# Editing a minibinder against a bacterial MoaD/ThiS family protein

The binder covers a patch of strands, loops and a short helical stretch on a bacterial MoaD/ThiS family protein, where exposed hydrophobic side chains lie alongside basic ones.

Target: MPLLVKLSTTLRKQVPDYDPNAGLEVEFLPGESAEGLIHRLGLDPARIKIIMVNGRSAALEQGLKDGDRVGLFPPVGGG

The 80-residue minibinder meets this surface with helices 1 and 3.

Starting design: DFGEEEEKEEERIADLLIDFFMEVLDNFEENGNVKAAKIAKRIFESIRKRSKSKRIKKIANTFISYLREMLEEAEKEAAQ

Co-folded model of the target and the binder:
Amino acid sequence: MPLLVKLSTTLRKQVPDYDPNAGLEVEFLPGESAEGLIHRLGLDPARIKIIMVNGRSAALEQGLKDGDRVGLFPPVGGG
Amino acid sequence: DFGEEEEKEEERIADLLIDFFMEVLDNFEENGNVKAAKIAKRIFESIRKRSKSKRIKKIANTFISYLREMLEEAEKEAAQ
């Protein structure tokens, strides 16, 4: 199952295929961390303040699972 | 099991809070809606106070901290 990624407005501008209503479905890669996903989306981990995985706060090192729901939010003011 | 049912309910609530927070941030970025952000912060404060779930309290606290900083930044810009 794909990962479902939801991005705040400032981050979604860097991800051209993002659908504001449905979010973004991304291929699950076994063994990938949240940091790996952030890089694969073309985003900079230093520009991510909050990571949520299935409604839980997560670190960059958090391992992802098939079908995870991931929310990413930037620092206030864009950093 | 009872633990699984409670965990599913907490997960459902967490998703709703994250979606709500996302909408608040979107509105702020697009429209500068400070009033809606302040109202949202009060809602999360009430949720933090009333919830018996550590998971939900932690989520609320994270979003409260973010909104506080965001509102402070907006206030500084308005004062220039």

All structures and binding effects here are computed, not measured. Each variant is built on the incumbent, the best design so far, and compared with it. Edited residues always belong to the binder.

## A14R+D15N+E73D

In helix 1, A14 rests against target G55 and D15 pairs with target R69; in helix 3, E73 grazes target V76. Given these edits, the model would expect greatly diminished binding, so the starting design stays.

R14 hydrogen-bonds to the target's N54 backbone, while binder R55 loses its backbone bonds, suggesting competition between the arginines. Target R69 loses its salt bridges to binder positions 11 and 15, pairing with D19 instead.

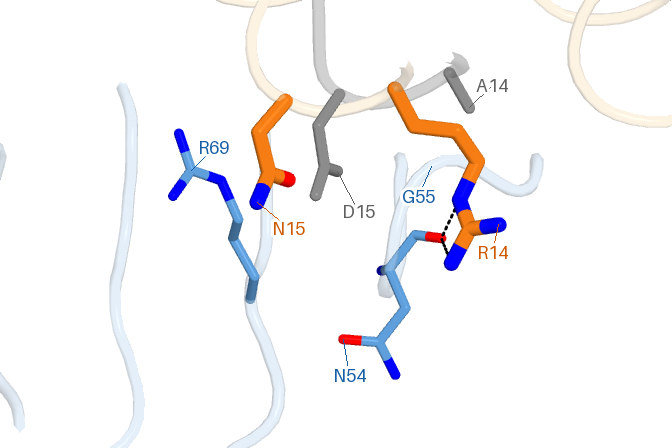
A14R and D15N near target N54, G55 and R69, with old side chains gray, new ones orange and target residues blue. Here and below, any dashes link polar atoms that lie close in one sampled model; the text follows the consensus of the predictions, so the two can differ.

## M22I+E29Y+E30D

Along helix 1, M22 lies against target K6, L7, S8 and F73, E29 meets target T9, and E30 has no stable partner. This variant is predicted to perform better than the incumbent and replaces it.

I22 retains target K6 and F73, Y29 leans on T10, and D30 brushes T9. Binder L25 also gains target S8. A compact isoleucine and an added aromatic surface may improve the fit, though their contributions cannot be separated.

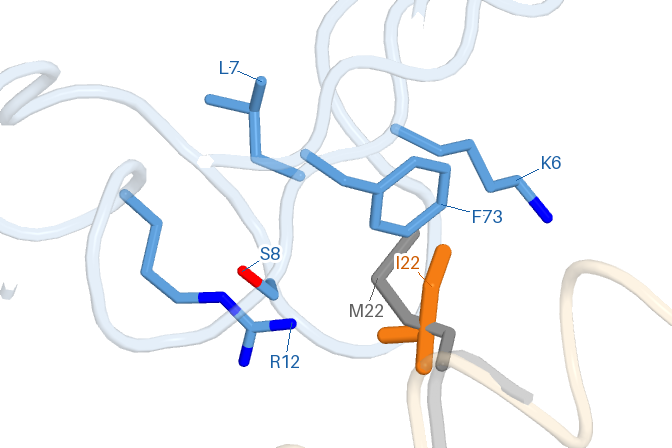
M22I among target K6, L7, S8, R12 and F73.

## D19K+D26E+E69N

D19, D26 and E69 form salt bridges with target K6, R12 and K49, respectively; D26 also hydrogen-bonds to target T9. The predicted effect on binding is strongly negative.

No reliable pose emerges. Reversing one acidic charge and removing another plausibly spoils the match to this basic surface.

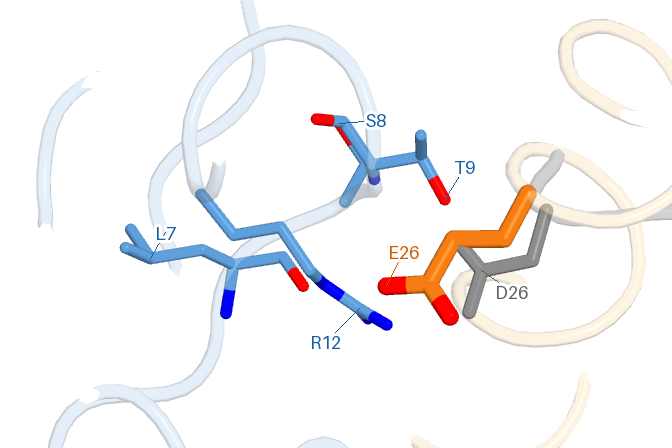
D26E, laid onto the earlier design's pose, near target S8, T9 and R12.

## A14L+D26N+R55D

A14 touches target G55, D26 engages target T9 and R12, and helix 3's R55 bonds to the target's N54 backbone beside positively charged R56. There is reason to expect binding that is neither stronger nor weaker, so the incumbent stays.

L14 reaches target R56, which forms a salt bridge with D55. N26 hydrogen-bonds to target T9 and R12, while binder D30 takes over the R12 bridge. Binder E69 loses its bridge to target K49, so gains and losses may cancel.

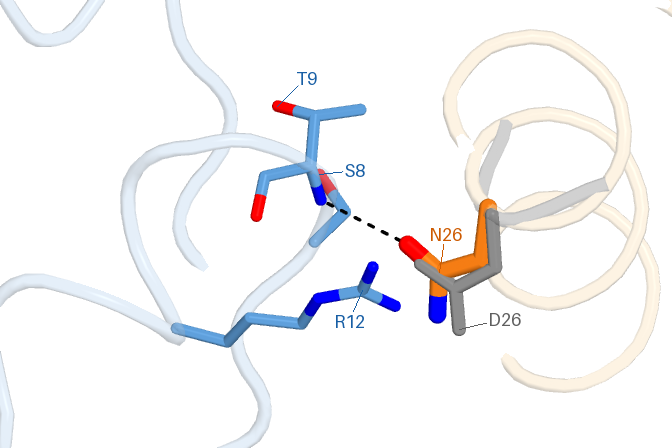
D26N beside target S8, T9 and R12.

## I22T+T62Y+M70I

I22 contacts target K6 and F73; on helix 3, T62 meets target I50 and M52, and M70 meets V76. The edits are predicted to be highly unfavorable for binding.

The binder cannot be placed with confidence. Threonine may be too polar at 22, or tyrosine too bulky at 62.

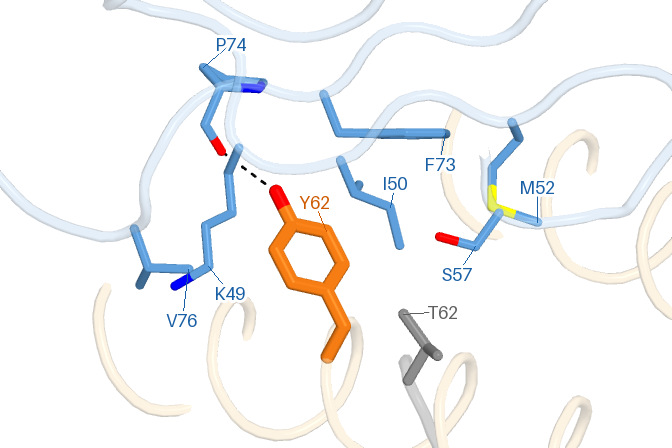
T62Y near target I50, M52, F73 and V76.

## E7L+F21A+M70L

E7 has no lasting contact in the incumbent, F21 sits against target F73, and M70 against target V76. The modelled complex is likely much looser than the incumbent's.

L70 still meets V76, but neither L7 nor A21 holds the target. The binder shifts, and its E11 loses target R69. Removing the ring at 21 may take away a hydrophobic anchor.

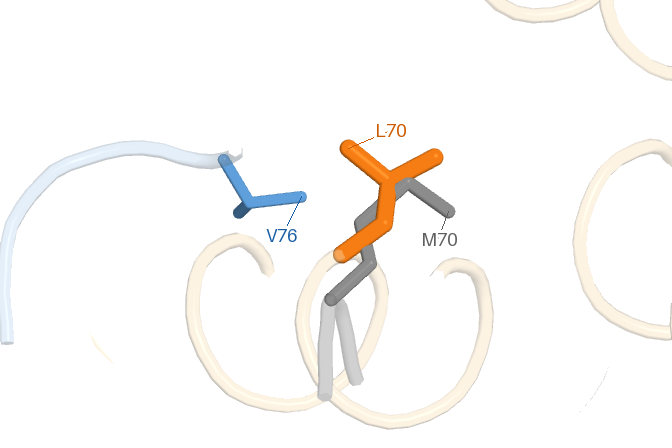
M70L beside target V76.

## E11A+F21I+F63Y

E11 pairs with target R69, while F21 and F63 cover target F73 and M52, respectively. Given these edits, the model would expect sharply diminished binding.

A11 loses R69, I21 keeps F73, and Y63 touches both M52 and F73. Binder I18 moves from M52 to F73. The lost charge pair and rearranged hydrophobic packing could both contribute.

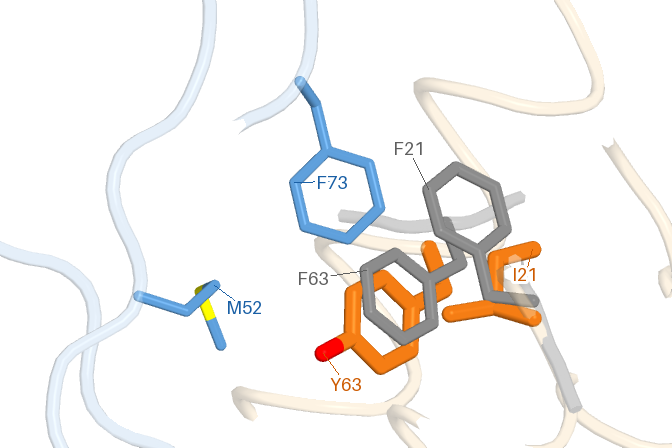
F63Y and F21I with target M52 and F73.

## R55F+E69Y+M70S

On helix 3, R55 bonds to the target's N54 backbone, E69 pairs with target K49, and both E69 and M70 touch target V76. This variant is predicted to perform far worse than the incumbent.

F55 lies against target G55 and R56, Y69 keeps V76 without the salt bridge, and S70 scarcely reaches V76. Small, polar serine probably covers that valine poorly, although the other edits may also cost.

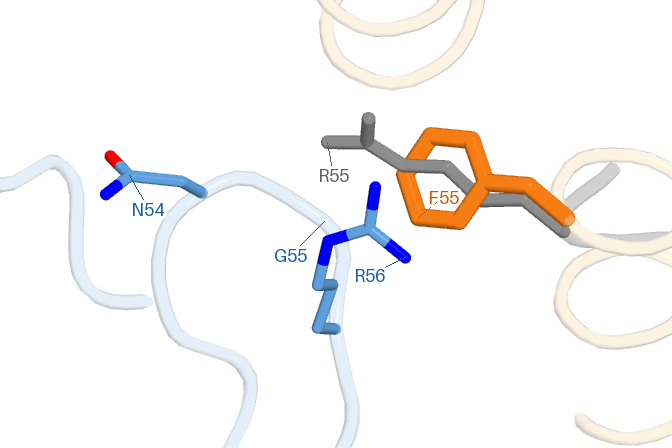
R55F near target N54, G55 and R56.

## I18L+I22Y+L25A

On helix 1, I18 touches target M52, I22 touches target K6 and F73, and L25 touches target S8 and F73. The computed effect on binding is strongly negative.

Y22 adds hydrogen bonds to the target backbone at K6 and L72. However, A25 loses contact, and binder L18 and F63 leave M52 for F73. The new bonds apparently cannot repay the disrupted packing.

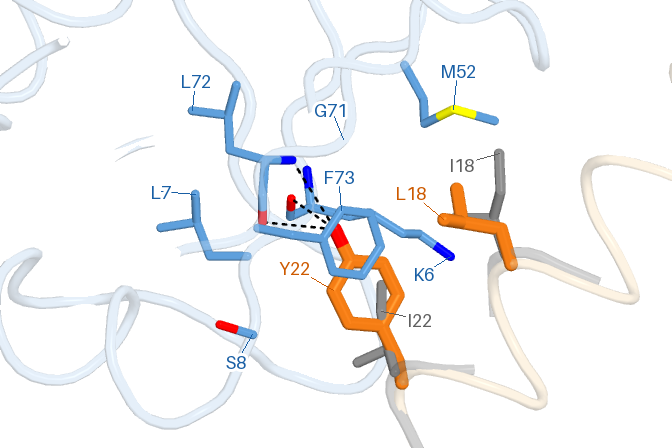
I22Y and I18L with target K6, M52, L72 and F73.

## D19W+D26E+I59M

D19 pairs with target K6, D26 engages target T9 and R12, and helix 3's I59 touches target G55. There is reason to expect much weaker binding.

W19 spreads over target K6, P20, N21 and A22, and M59 adds target M52. E26 keeps the R12 bridge without the T9 hydrogen bonds, and binder E11 loses target R69. Extra contact surface seems a poor substitute for these polar interactions and the K6 bridge.

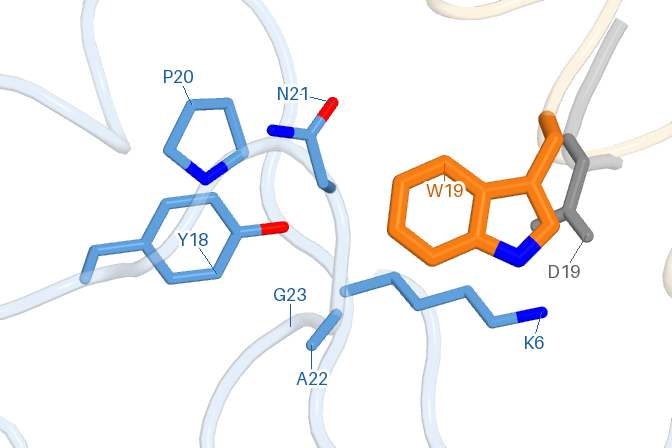
D19W near target K6, P20, N21 and A22.

## I18V+F21Q+F63N

I18 and F63 meet target M52, and F21 meets target F73. The combination is predicted to be very unfavorable for binding.

There is no dependable pose to inspect. Shrinking the isoleucine and replacing both rings with amides probably dismantles the binder's hydrophobic face.

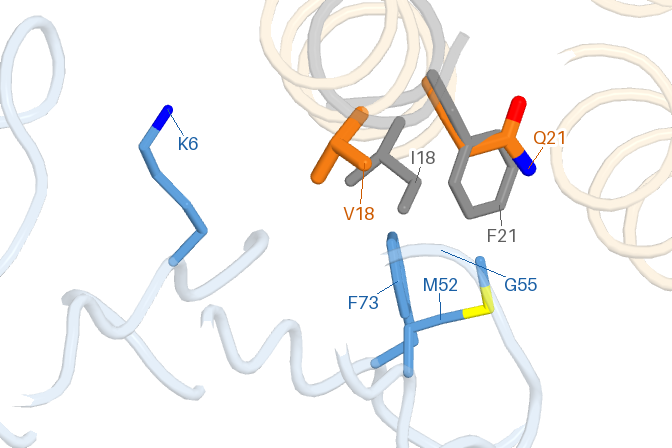
I18V and F21Q near target M52 and F73.

## E11D+R55Q+I59S

E11 pairs with target R69, R55 contacts target N54 and R56, and I59 touches target G55. The modelled complex is likely about as tight as before, and the incumbent stays.

D11 preserves the salt bridge, Q55 hydrogen-bonds to target R56, and S59 to the G55 backbone. These bonds and reduced charge repulsion may offset the lost packing.

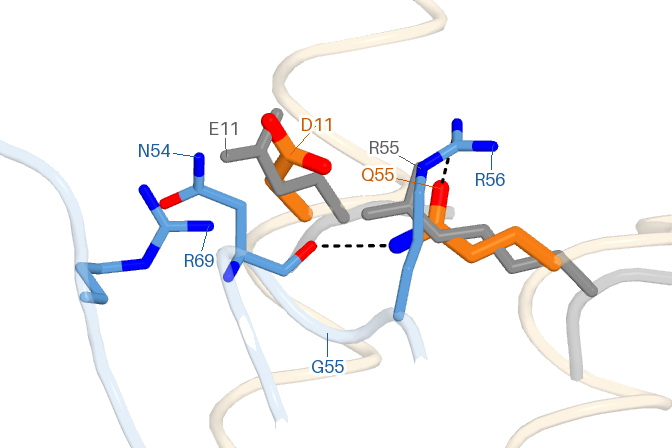
R55Q and E11D with target N54, G55, R56 and R69.

## F21Y+I22E+Y66T

F21 and I22 contact target F73. Helix 3's Y66 nestles against target I50 and P74 through V76, hydrogen-bonding to the P74 backbone. Given these edits, the model would expect severely diminished binding.

The binder's placement is uncertain. A charge beside F73 could be costly, and threonine likely lacks the reach of tyrosine at 66.

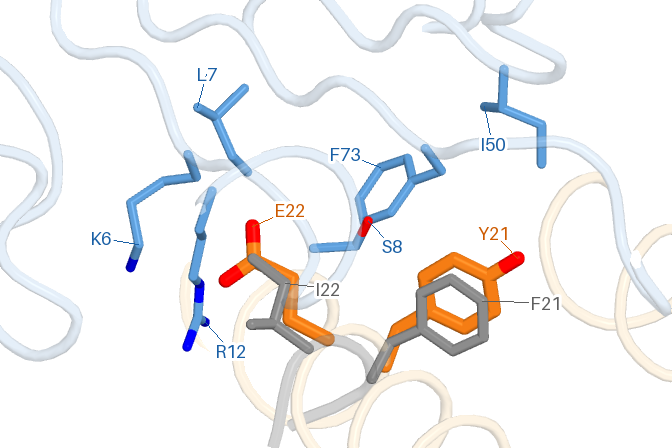
I22E and F21Y near target K6, S8 and F73.

## A14R+R55S+T62I

A14 touches target G55, R55 bonds to the target's N54 backbone beside R56, and T62 meets target I50 and M52. This variant is predicted to outperform the incumbent and takes its place.

R14 hydrogen-bonds to the N54 and G55 backbones despite lying near R56, which S55 only grazes. I62 offers I50 and M52 a fully nonpolar side chain. The earlier A14R variant retains R55 and fares poorly, so vacating that backbone site may matter, though the other accompanying edits differ too.

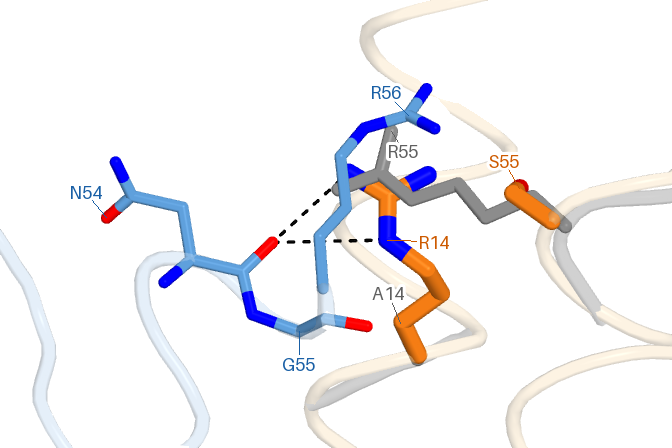
A14R and R55S beside target N54, G55 and R56.

## F20L+L25A+M70I

F20 has no persistent target contact, L25 covers target S8 and F73, and M70 meets target V76. The predicted effect on binding is strongly negative.

L20 remains uninvolved and I70 keeps V76, but A25 only skims target S8 and T9, and binder D30 loses its hydrogen bond to T9. As in the earlier L25A variant, alanine appears too short to cover F73.

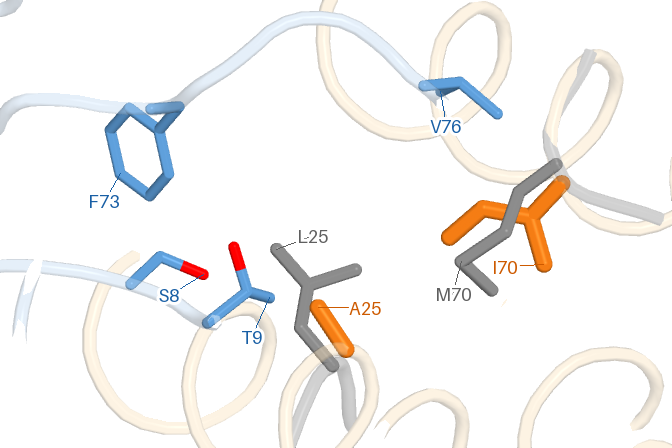
L25A and M70I with target S8, T9, F73 and V76.

## L25V+D30E+I59A

L25 covers target S8 and F73, D30 hydrogen-bonds to target T9, and I59 now rests on target M52. There is reason to expect weaker binding, so the incumbent stays.

E30 keeps the hydrogen bond, but V25 loses F73, A59 hardly reaches M52, and binder I62 loses M52. The shorter side chains probably leave the hydrophobic patch underfilled.

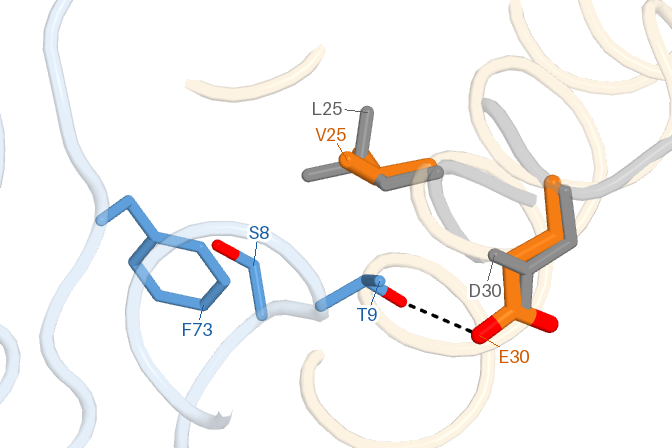
D30E and L25V near target S8, T9 and F73.

## M22I+E29Y+E30D with A14R+R55S+T62I

The best design carries these two sets of edits. Its interface is confidently modelled, and its predicted binding is far better than the starting design's.

Final design: DFGEEEEKEEERIRDLLIDFFIEVLDNFYDNGNVKAAKIAKRIFESIRKRSKSKSIKKIANIFISYLREMLEEAEKEAAQ

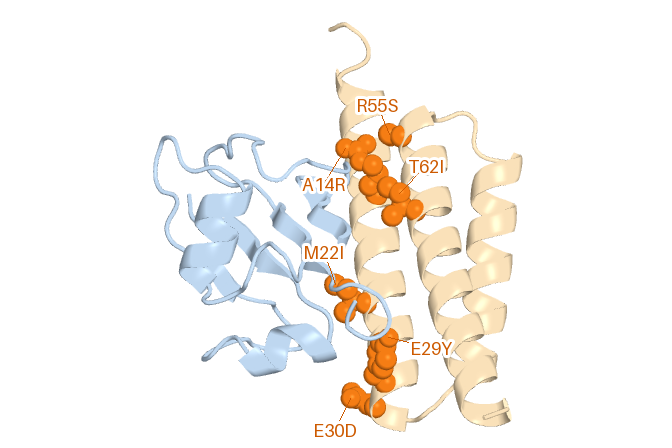
The final complex, with the target pale blue, the binder pale orange and side chains that differ from the start as orange spheres.

## What this target wants

The predictions favor hydrophobic cover: binder F21, I22 and L25 over target F73; I18, I59, I62 and F63 around target M52; and Y66 and M70 against target V76, with Y66 also bonding to the P74 backbone.

Around this patch, they favor acidic binder residues: E11 and D15 facing target R69, D19 facing K6, and D26 facing R12 and T9. Binder Y29 and D30 extend the interface over target T10 and T9. The target's N54 and G55 backbone appears best served by an arginine at binder position 14 with a small residue at 55.

Because edits come in groups, individual preferences remain inferences. Some polar substitutions at 11, 26, 55 and 59 appear tolerated when hydrogen bonds or salt bridges remain. The predictions disfavor shrinking 21 or 25, putting small polar or charged residues at 22, 63 or 66, and trading charge pairs for bulk.